# Side-chain replacements in a minibinder against a Pseudomonas cytoplasmic protein

The binder covers a long, mostly helical surface of its target, a cytoplasmic protein from Pseudomonas. Nonpolar side chains run along this surface, interspersed with glutamines and charged residues. The binder is a helical miniprotein of 69 residues whose second helix supplies most of the starting interface.

Target sequence: MNEQDRKHGLLLERYAAEQDAINQLLRQIYECHGTADSEALRDMLTLCIAEIQDRQTTVQSAFRFLLDLQDKPVIK

Starting binder sequence: MSEFEEILEKAESEDALDVAEELLSLQKREIARILYRLSQFASKNKIPKFEEFLSQPEIQKLMEEGIKQ

A model of the two together, with the target as the first chain:
Amino acid sequence: MNEQDRKHGLLLERYAAEQDAINQLLRQIYECHGTADSEALRDMLTLCIAEIQDRQTTVQSAFRFLLDLQDKPVIK
Amino acid sequence: MSEFEEILEKAESEDALDVAEELLSLQKREIARILYRLSQFASKNKIPKFEEFLSQPEIQKLMEEGIKQ
Repeated sequence: MNEQDRKHGLLLERYAAEQDAINQLLRQIYECHGTADSEALRDMLTLCIAEIQDRQTTVQSAFRFLLDLQDKPVIK
Repeated sequence: MSEFEEILEKAESEDALDVAEELLSLQKREIARILYRLSQFASKNKIPKFEEFLSQPEIQKLMEEGIKQ
């Protein structure tokens, strides 16, 4: 019982820290996109931004879904 | 199917918190793969500002942790 509460808290801290790191990464890549000298580099950066955002959106939705399962009583 | 869908299916039979931890690990691996591909492109094209960006400890940590999984 207390172990699950600790695991839940640590997981939330990990999630928040990792989302912040990804958001910082996205800002930095977007900055590089704005100063890129070649179309090929801009295209590559655009693709990377889109892929990272897609993964992040998927994970955010899935993570909340899983935590909602944890917070709800078991339904038989 | 996608690895994300496979992980979510585990929630039917496994503890939701354990599945969520796997989900975060998968996110790290995917981000690292994307960064590695970008790093190879930047190195080939000799882009100093992007190499400086990749040298940051937090970025290196993301790449290393994702690759090791």

All structures and effects on binding described here are computed, and none has been tested by experiment. Each mutant is made from and compared with the parent, meaning the best design up to that point.

## Phe53 to Met

Phe53, in the binder's third helix, rests against target Gln28 and Ile29. Taken alone, the Met53 mutant may well bind more tightly than the parent, according to the prediction. Methionine keeps both contacts and also reaches target Cys32, perhaps because a flexible chain follows this surface better than a rigid ring. Met53 is carried forward.

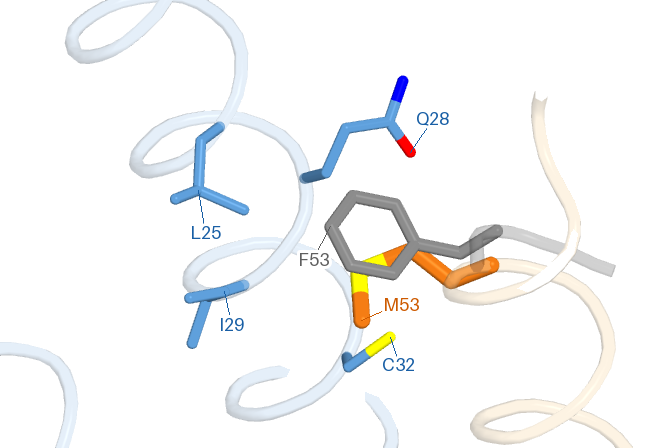
Phe53 to Met, with the old side chain in gray, the new one in orange, and target Leu25, Gln28, Ile29 and Cys32 in blue. Only one of the repeated predictions is pictured each time, with dashes for its possible hydrogen bonds; the discussion ignores those that don't recur across predictions.

## Glu58 to Asn

Glu58, in the binder's fourth helix, has no lasting contact with the target. With asparagine in place, predicted binding is stronger than for the parent. Asn58 hydrogen bonds to target Gln28, while binder Ile59 comes against the same glutamine and binder Phe50 meets target Leu41. An amide can both donate and accept hydrogen bonds, which may help seat this end of the binder. Asn58 is kept.

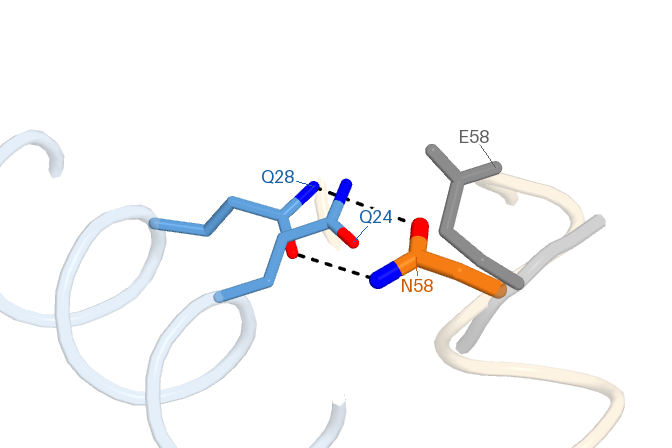
Glu58 to Asn, near target Gln24 and Gln28.

## Ile47 to Tyr and Lys49 to Ile

Ile47, in a binder loop, touches target Leu41, and Lys49, in the third helix, lies against target Thr35 and hydrogen bonds to it. The double mutant is predicted to perform on par with the parent. Tyr47 keeps the leucine contact and adds a hydrogen bond to target Ser38, whereas Ile49 only grazes target Cys32 and Thr35. The gain may offset the loss, and neither replacement is kept.

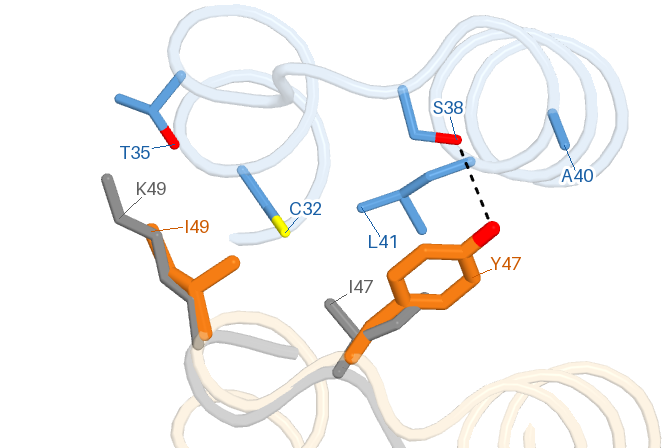
Ile47 to Tyr and Lys49 to Ile, with target Cys32, Thr35, Ser38 and Leu41.

## Phe4 to Leu

Phe4, in the binder's first helix, lies against target Arg55, Thr58 and Val59. When leucine is introduced, modeled binding holds steady. Leu4 only brushes target Thr58 and Ala62, but binder Ala20 and Leu23 gain contacts with target Leu11 and Leu66, respectively, which may compensate. The parent retains Phe4.

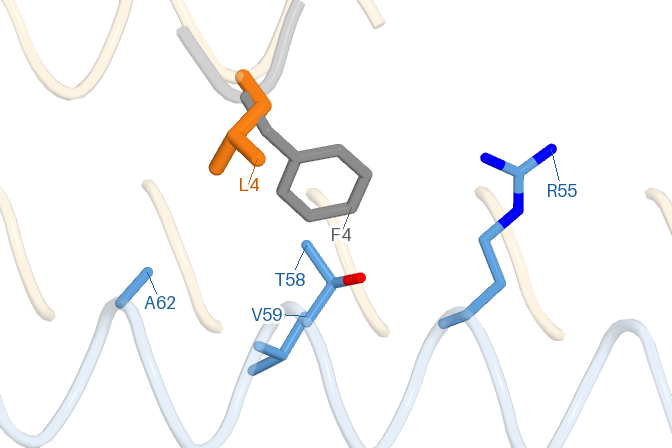
Phe4 to Leu, beside target Arg55, Thr58, Val59 and Ala62.

## Ser55 to Ala

Ser55, in the binder's third helix, makes no persistent target contact. On its own, the alanine mutant is expected to bind about as tightly as the parent. Alanine does not engage the target either, so the hydroxyl probably matters little to the interface. Ser55 stays.

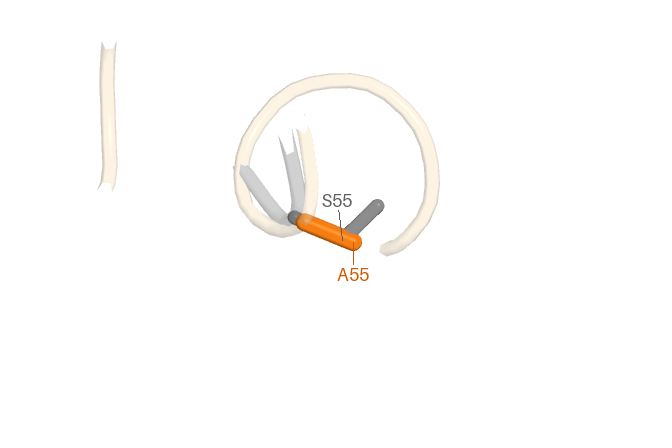
Ser55 to Ala, with no target residue close enough to be drawn.

## Leu17 to Asp and Leu26 to Trp

Both positions lie in the binder's second helix. Leu17 touches target Gln4, Lys7, His8, Leu11 and Gln70, while Leu26 has no regular partner on the target. With both replacements in place, computed binding is stronger than for the parent.

Asp17 stays against target Leu11, hydrogen bonds to His8 and forms a salt bridge with Lys72. Trp26 covers target Arg55 and Val59. In the binder's nearby loop, Glu14 gains a backbone hydrogen bond to target Gln70 and Asp15 pairs with target Lys72, although the first helix loses some packing. A carboxylate plausibly suits this polar, lysine-bearing patch, and the large indole reaches surface that leucine does not. Neither replacement can be credited separately, and both are carried forward.

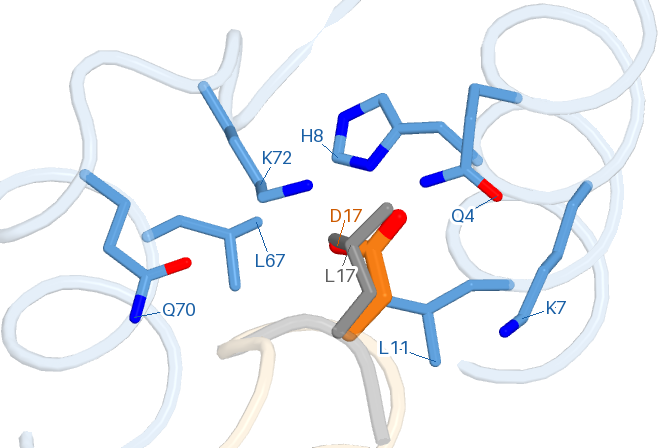
Leu17 to Asp, among target Gln4, Lys7, His8, Leu11, Gln70 and Lys72.

## Ala16 to Pro and Glu21 to Val

Ala16 begins the binder's second helix, touching target Leu66, Gln70 and Lys72, with a backbone hydrogen bond to Gln70. Binder Glu21 contacts target Leu11 and forms a salt bridge with Arg14. In the prediction, this mutant performs on par with the parent.

Pro16 sits against target Leu66 and Leu69, and Val21 only skims target Leu11 and Arg14. Polar links to target Gln70 and Lys72 disappear, while binder Leu8 gains target Ala62 and Phe65, possibly in compensation. Neither replacement is adopted.

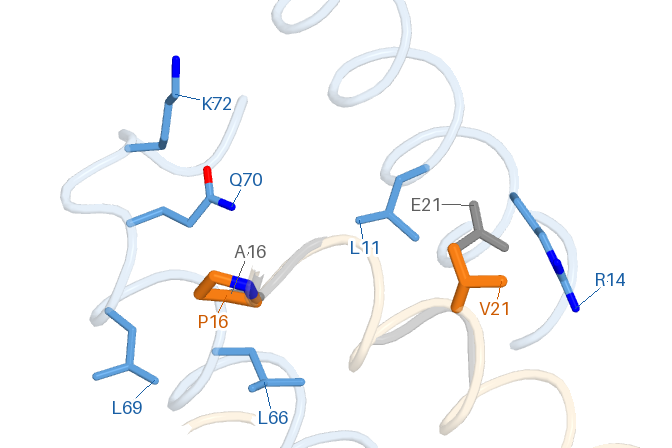
Ala16 to Pro and Glu21 to Val, with target Leu11, Arg14, Leu66, Leu69, Gln70 and Lys72.

## Leu62 to Ile

Leu62, in the binder's fourth helix, leans on target Leu25. When isoleucine takes its place, predicted binding is essentially unchanged. The contact survives, suggesting that either nonpolar shape serves here. Binder Lys28 also comes near the like-charged target Arg14, without evident net cost. Leu62 is retained.

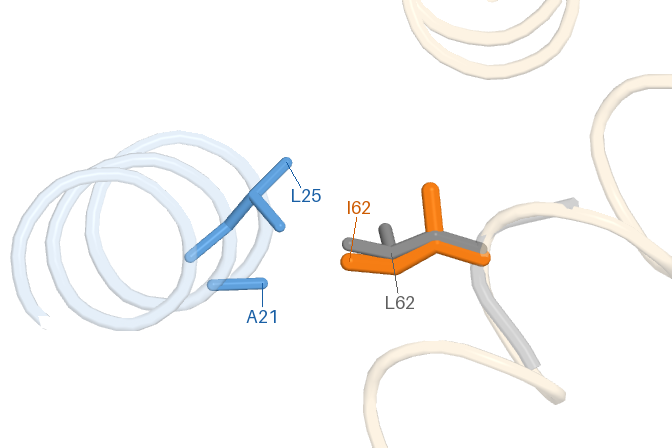
Leu62 to Ile, next to target Ala21 and Leu25.

## Ala16 to Pro

Proline now replaces binder Ala16, the neighbor of target Leu66, Gln70 and Lys72, with no accompanying change. Taken alone, this mutant is modeled to bind about as tightly as the parent. Proline again meets target Leu66 and Leu69 as links to Gln70 and Lys72 drop away, and binder Leu24 picks up target Phe63. Those polar links appear dispensable or easily offset. Ala16 stays.

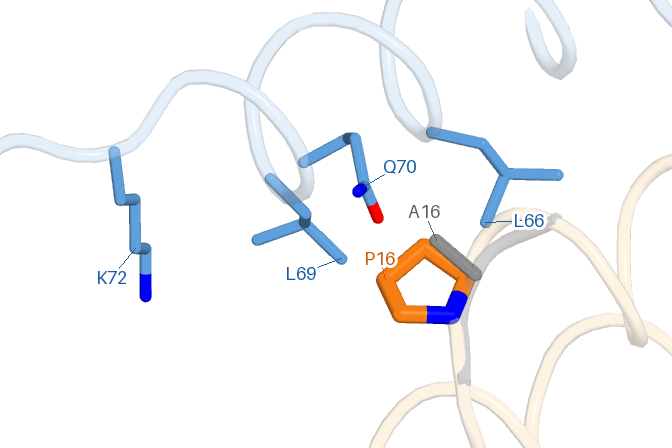
Ala16 to Pro, beside target Leu66, Leu69, Gln70 and Lys72.

## Leu24 to Gln

Leu24, in the binder's second helix, nestles against target Arg14 and Tyr15. With glutamine in place, predicted binding is weaker than for the parent. Gln24 lies against target Tyr15 and Phe63, where its amide probably gives up water without finding a hydrogen-bond partner. Links to target Gln70 and Lys72 also vanish, but the Pro16 mutants tolerate that loss. The parent keeps Leu24.

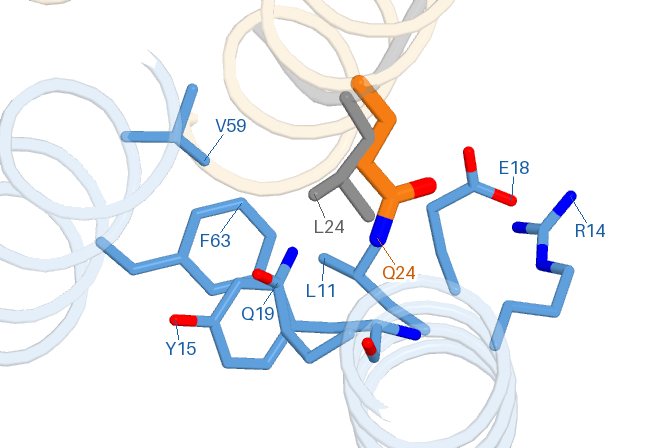
Leu24 to Gln, with target Arg14, Tyr15, Glu18 and Phe63 among the surrounding residues.

## Ala16 to Lys

Here lysine replaces binder Ala16, which adjoins target Leu66, Gln70 and Lys72. The mutant's computed performance is level with the parent's. Lys16 lies along target Leu69 and Gln70, and several binder contacts with target Lys72 are lost. Since both proline and lysine are accommodated, the position seems permissive. The parent is unchanged.

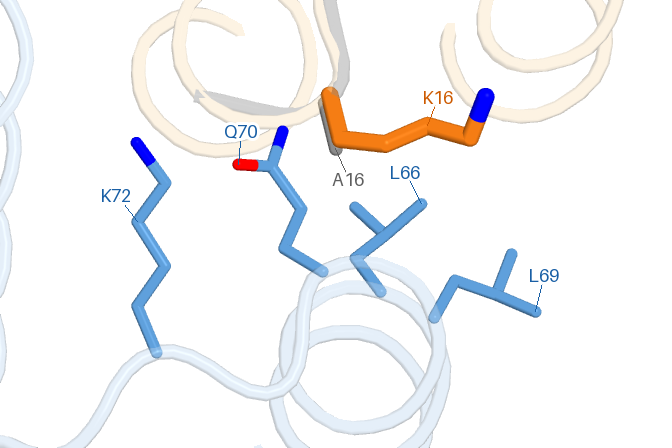
Ala16 to Lys, near target Leu66, Leu69, Gln70 and Lys72.

## Gln27 to Leu

Gln27, midway along the binder's second helix, contacts target Ile22 and Val59. When leucine is introduced, expected binding holds steady. Leu27 keeps both partners and adds target Arg55, while backbone hydrogen bonds to target Gln70 are lost elsewhere. Glutamine may already supply the packing that this spot needs, and it remains.

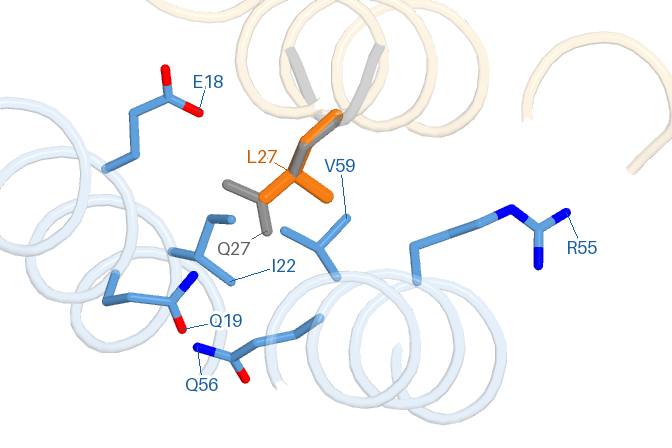
Gln27 to Leu, facing target Gln19, Ile22, Arg55 and Val59.

## Phe4 to His and Glu30 to Met

In the current parent, Phe4 touches target Thr58 and Ala62, and Glu30, in the second helix, forms a salt bridge with target Arg55. The prediction is that this double mutant may well bind less tightly than the parent. His4 holds only target Thr58, and Met30 still touches the arginine but cannot pair with its charge. The lost salt bridge, the more polar ring or both could be responsible. Neither replacement is kept.

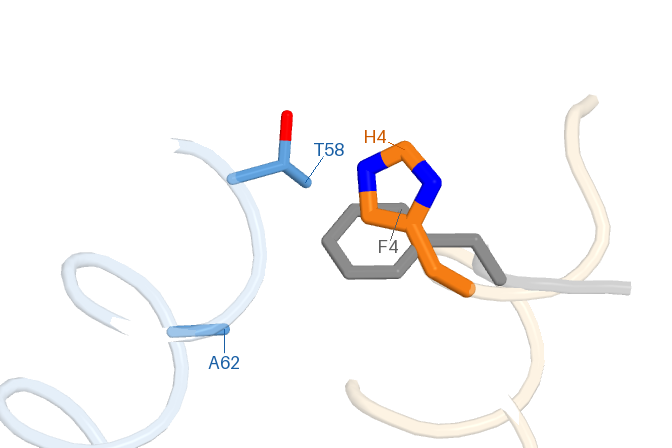
Phe4 to His, beside target Thr58 and Ala62.

## Glu21 to Gln

Binder Glu21 rests on target Leu11 and pairs with the charge of target Arg14. With glutamine in place, modeled binding is about the same as for the parent. Gln21 preserves the leucine contact and hydrogen bonds to the arginine. Together with the earlier mutant carrying Val21, this suggests that a charge is optional here. Glu21 stays.

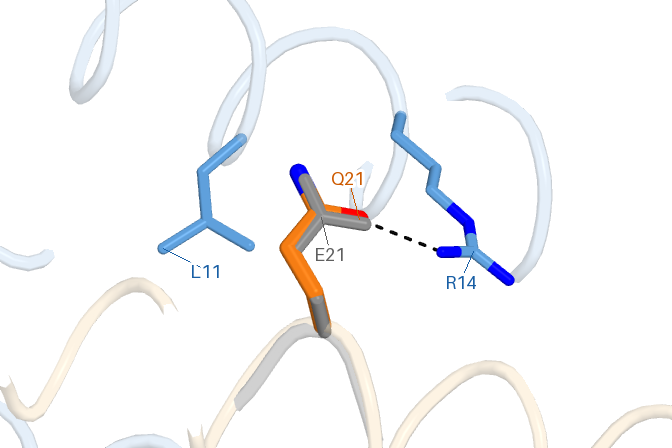
Glu21 to Gln, with target Leu11 and Arg14.

## Ile34 to Val and Leu35 to Val

In the binder's second helix, Ile34 fits against target Cys48, Glu51 and Ile52, and Leu35 against target Leu25. The double mutant is predicted to perform far worse than the parent.

The valines touch the same residues, so the local contacts do not explain the drop. Farther off, binder Lys49 loses its hydrogen bond to target Thr35, and binder Asn58 and Ile59 lose their hold on target Gln28. Valine is smaller and a poor helix former, so it may loosen the fit and shift the later helices. The two effects cannot be separated, and both replacements are discarded.

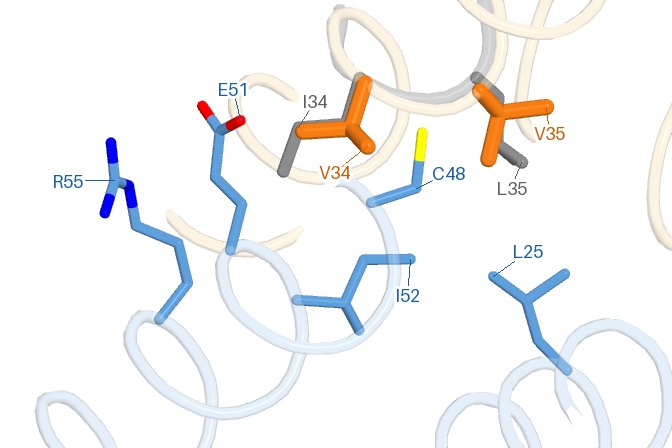
Ile34 to Val and Leu35 to Val, with target Leu25, Cys48, Glu51 and Ile52.

## Gln27 to Glu and Arg33 to Phe

Binder Gln27 touches target Ile22 and Val59, and Arg33, on the same helix, sits near the like-charged target Arg55. When both replacements are introduced, predicted binding stays level. Glu27 keeps its packing and hydrogen bonds to target Gln19, but lies close to the negative target Glu18. Phe33 finds no stable contact. One repulsion may simply be traded for another, and the parent stands.

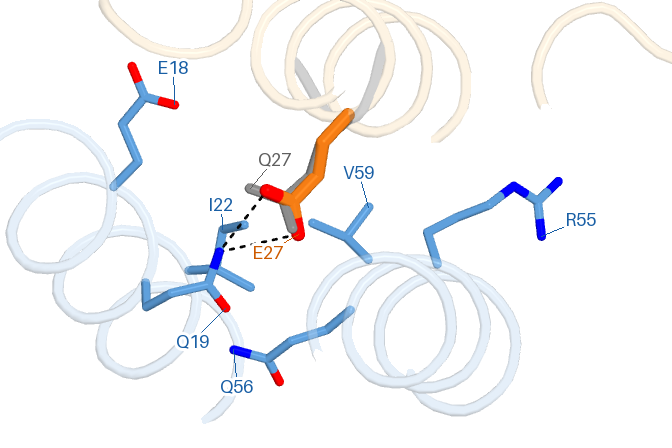
Gln27 to Glu, near target Glu18, Gln19, Ile22 and Val59.

## Trp26 to Tyr

Binder Trp26 lies across target Arg55 and Val59. By itself, the tyrosine mutant is expected to bind about as tightly as the parent. The smaller ring keeps only the valine contact, while gains elsewhere include a hydrogen bond from binder Gln27 to target Gln19. Either aromatic residue appears adequate, and Trp26 is retained.

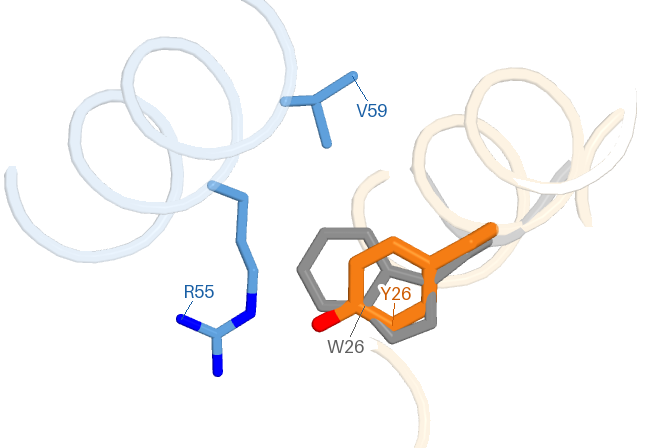
Trp26 to Tyr, beside target Arg55 and Val59.

## Asp18 to Glu

Asp18, early in the binder's second helix, forms a salt bridge with target Lys7. With glutamate in place, computed binding is much the same as for the parent. The longer side chain makes no consistent target contact, which suggests that this salt bridge contributes little. Asp18 stays.

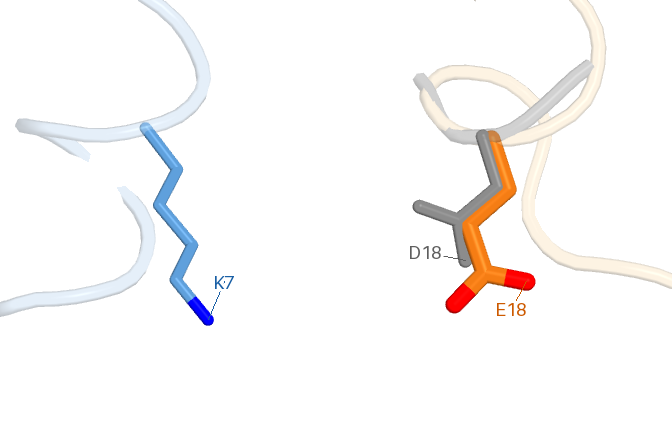
Asp18 to Glu, with target Lys7.

## Ala11 to Leu

Ala11, in the binder's first helix, makes only glancing contact with target Leu66 and Gln70. The leucine mutant is predicted to perform on par with the parent. The new side chain settles on target Leu66 as binder Leu8 loses that contact, so one leucine may merely stand in for the other. Ala11 is retained.

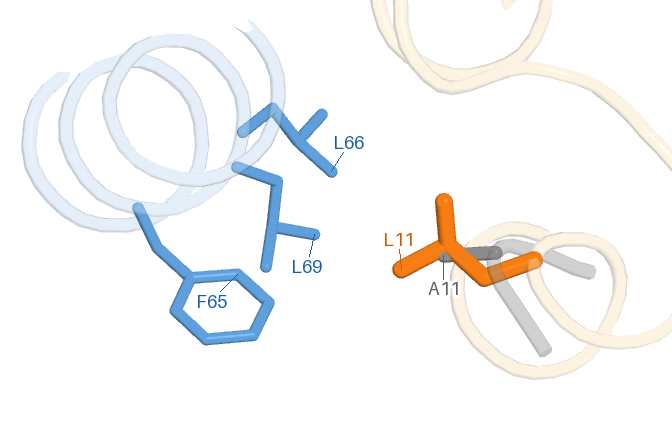
Ala11 to Leu, near target Phe65, Leu66 and Leu69.

## The resulting design

The best design overall carries Leu17 to Asp, Leu26 to Trp, Phe53 to Met and Glu58 to Asn. It is predicted to bind far better than the starting design, and its interface is modeled with confidence.

Final binder sequence: MSEFEEILEKAESEDADDVAEELLSWQKREIARILYRLSQFASKNKIPKFEEMLSQPNIQKLMEEGIKQ

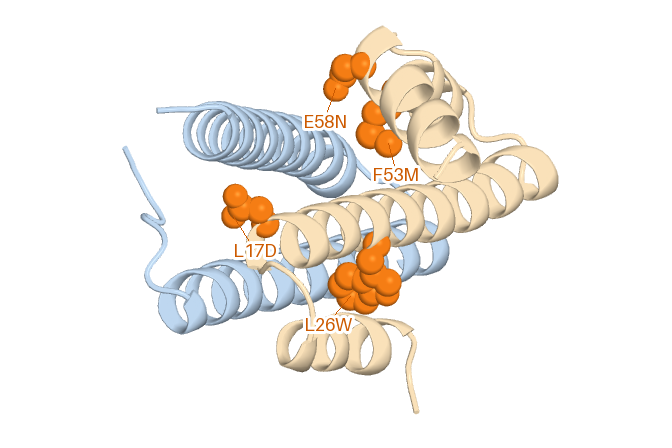
The whole final complex, with the target in pale blue, the binder in pale orange and the side chains that differ from the start as orange spheres.

## What this target wants from a binder

The predictions favor a long helix with substantial nonpolar side chains along its contact face. Binder Leu23 meets target Val59, Ala62 and Phe63, and binder Leu24 meets target Tyr15. Binder Ile31, Ile34 and Leu35 cover target Ile22, Leu25, Cys48 and Ile52, and binder Leu38 and Phe41 extend the strip around target Met44. Several of these positions are never varied, so their importance is inferred from contacts alone.

Around that strip, the favored design has a flexible methionine at binder position 53 against target Ile29 and Cys32, and an amide at position 58 for target Gln28. It also combines an acid at position 17, facing target His8 and Lys72, with an aromatic ring at position 26 over target Val59. Binder positions 11, 16, 18, 21, 27, 55 and 62 accept the replacements tried without a predicted gain.

The predictions disfavor a polar amide at binder position 24, the combination of histidine at 4 with methionine in place of the acid at 30, and above all the shortening of both 34 and 35 to valine.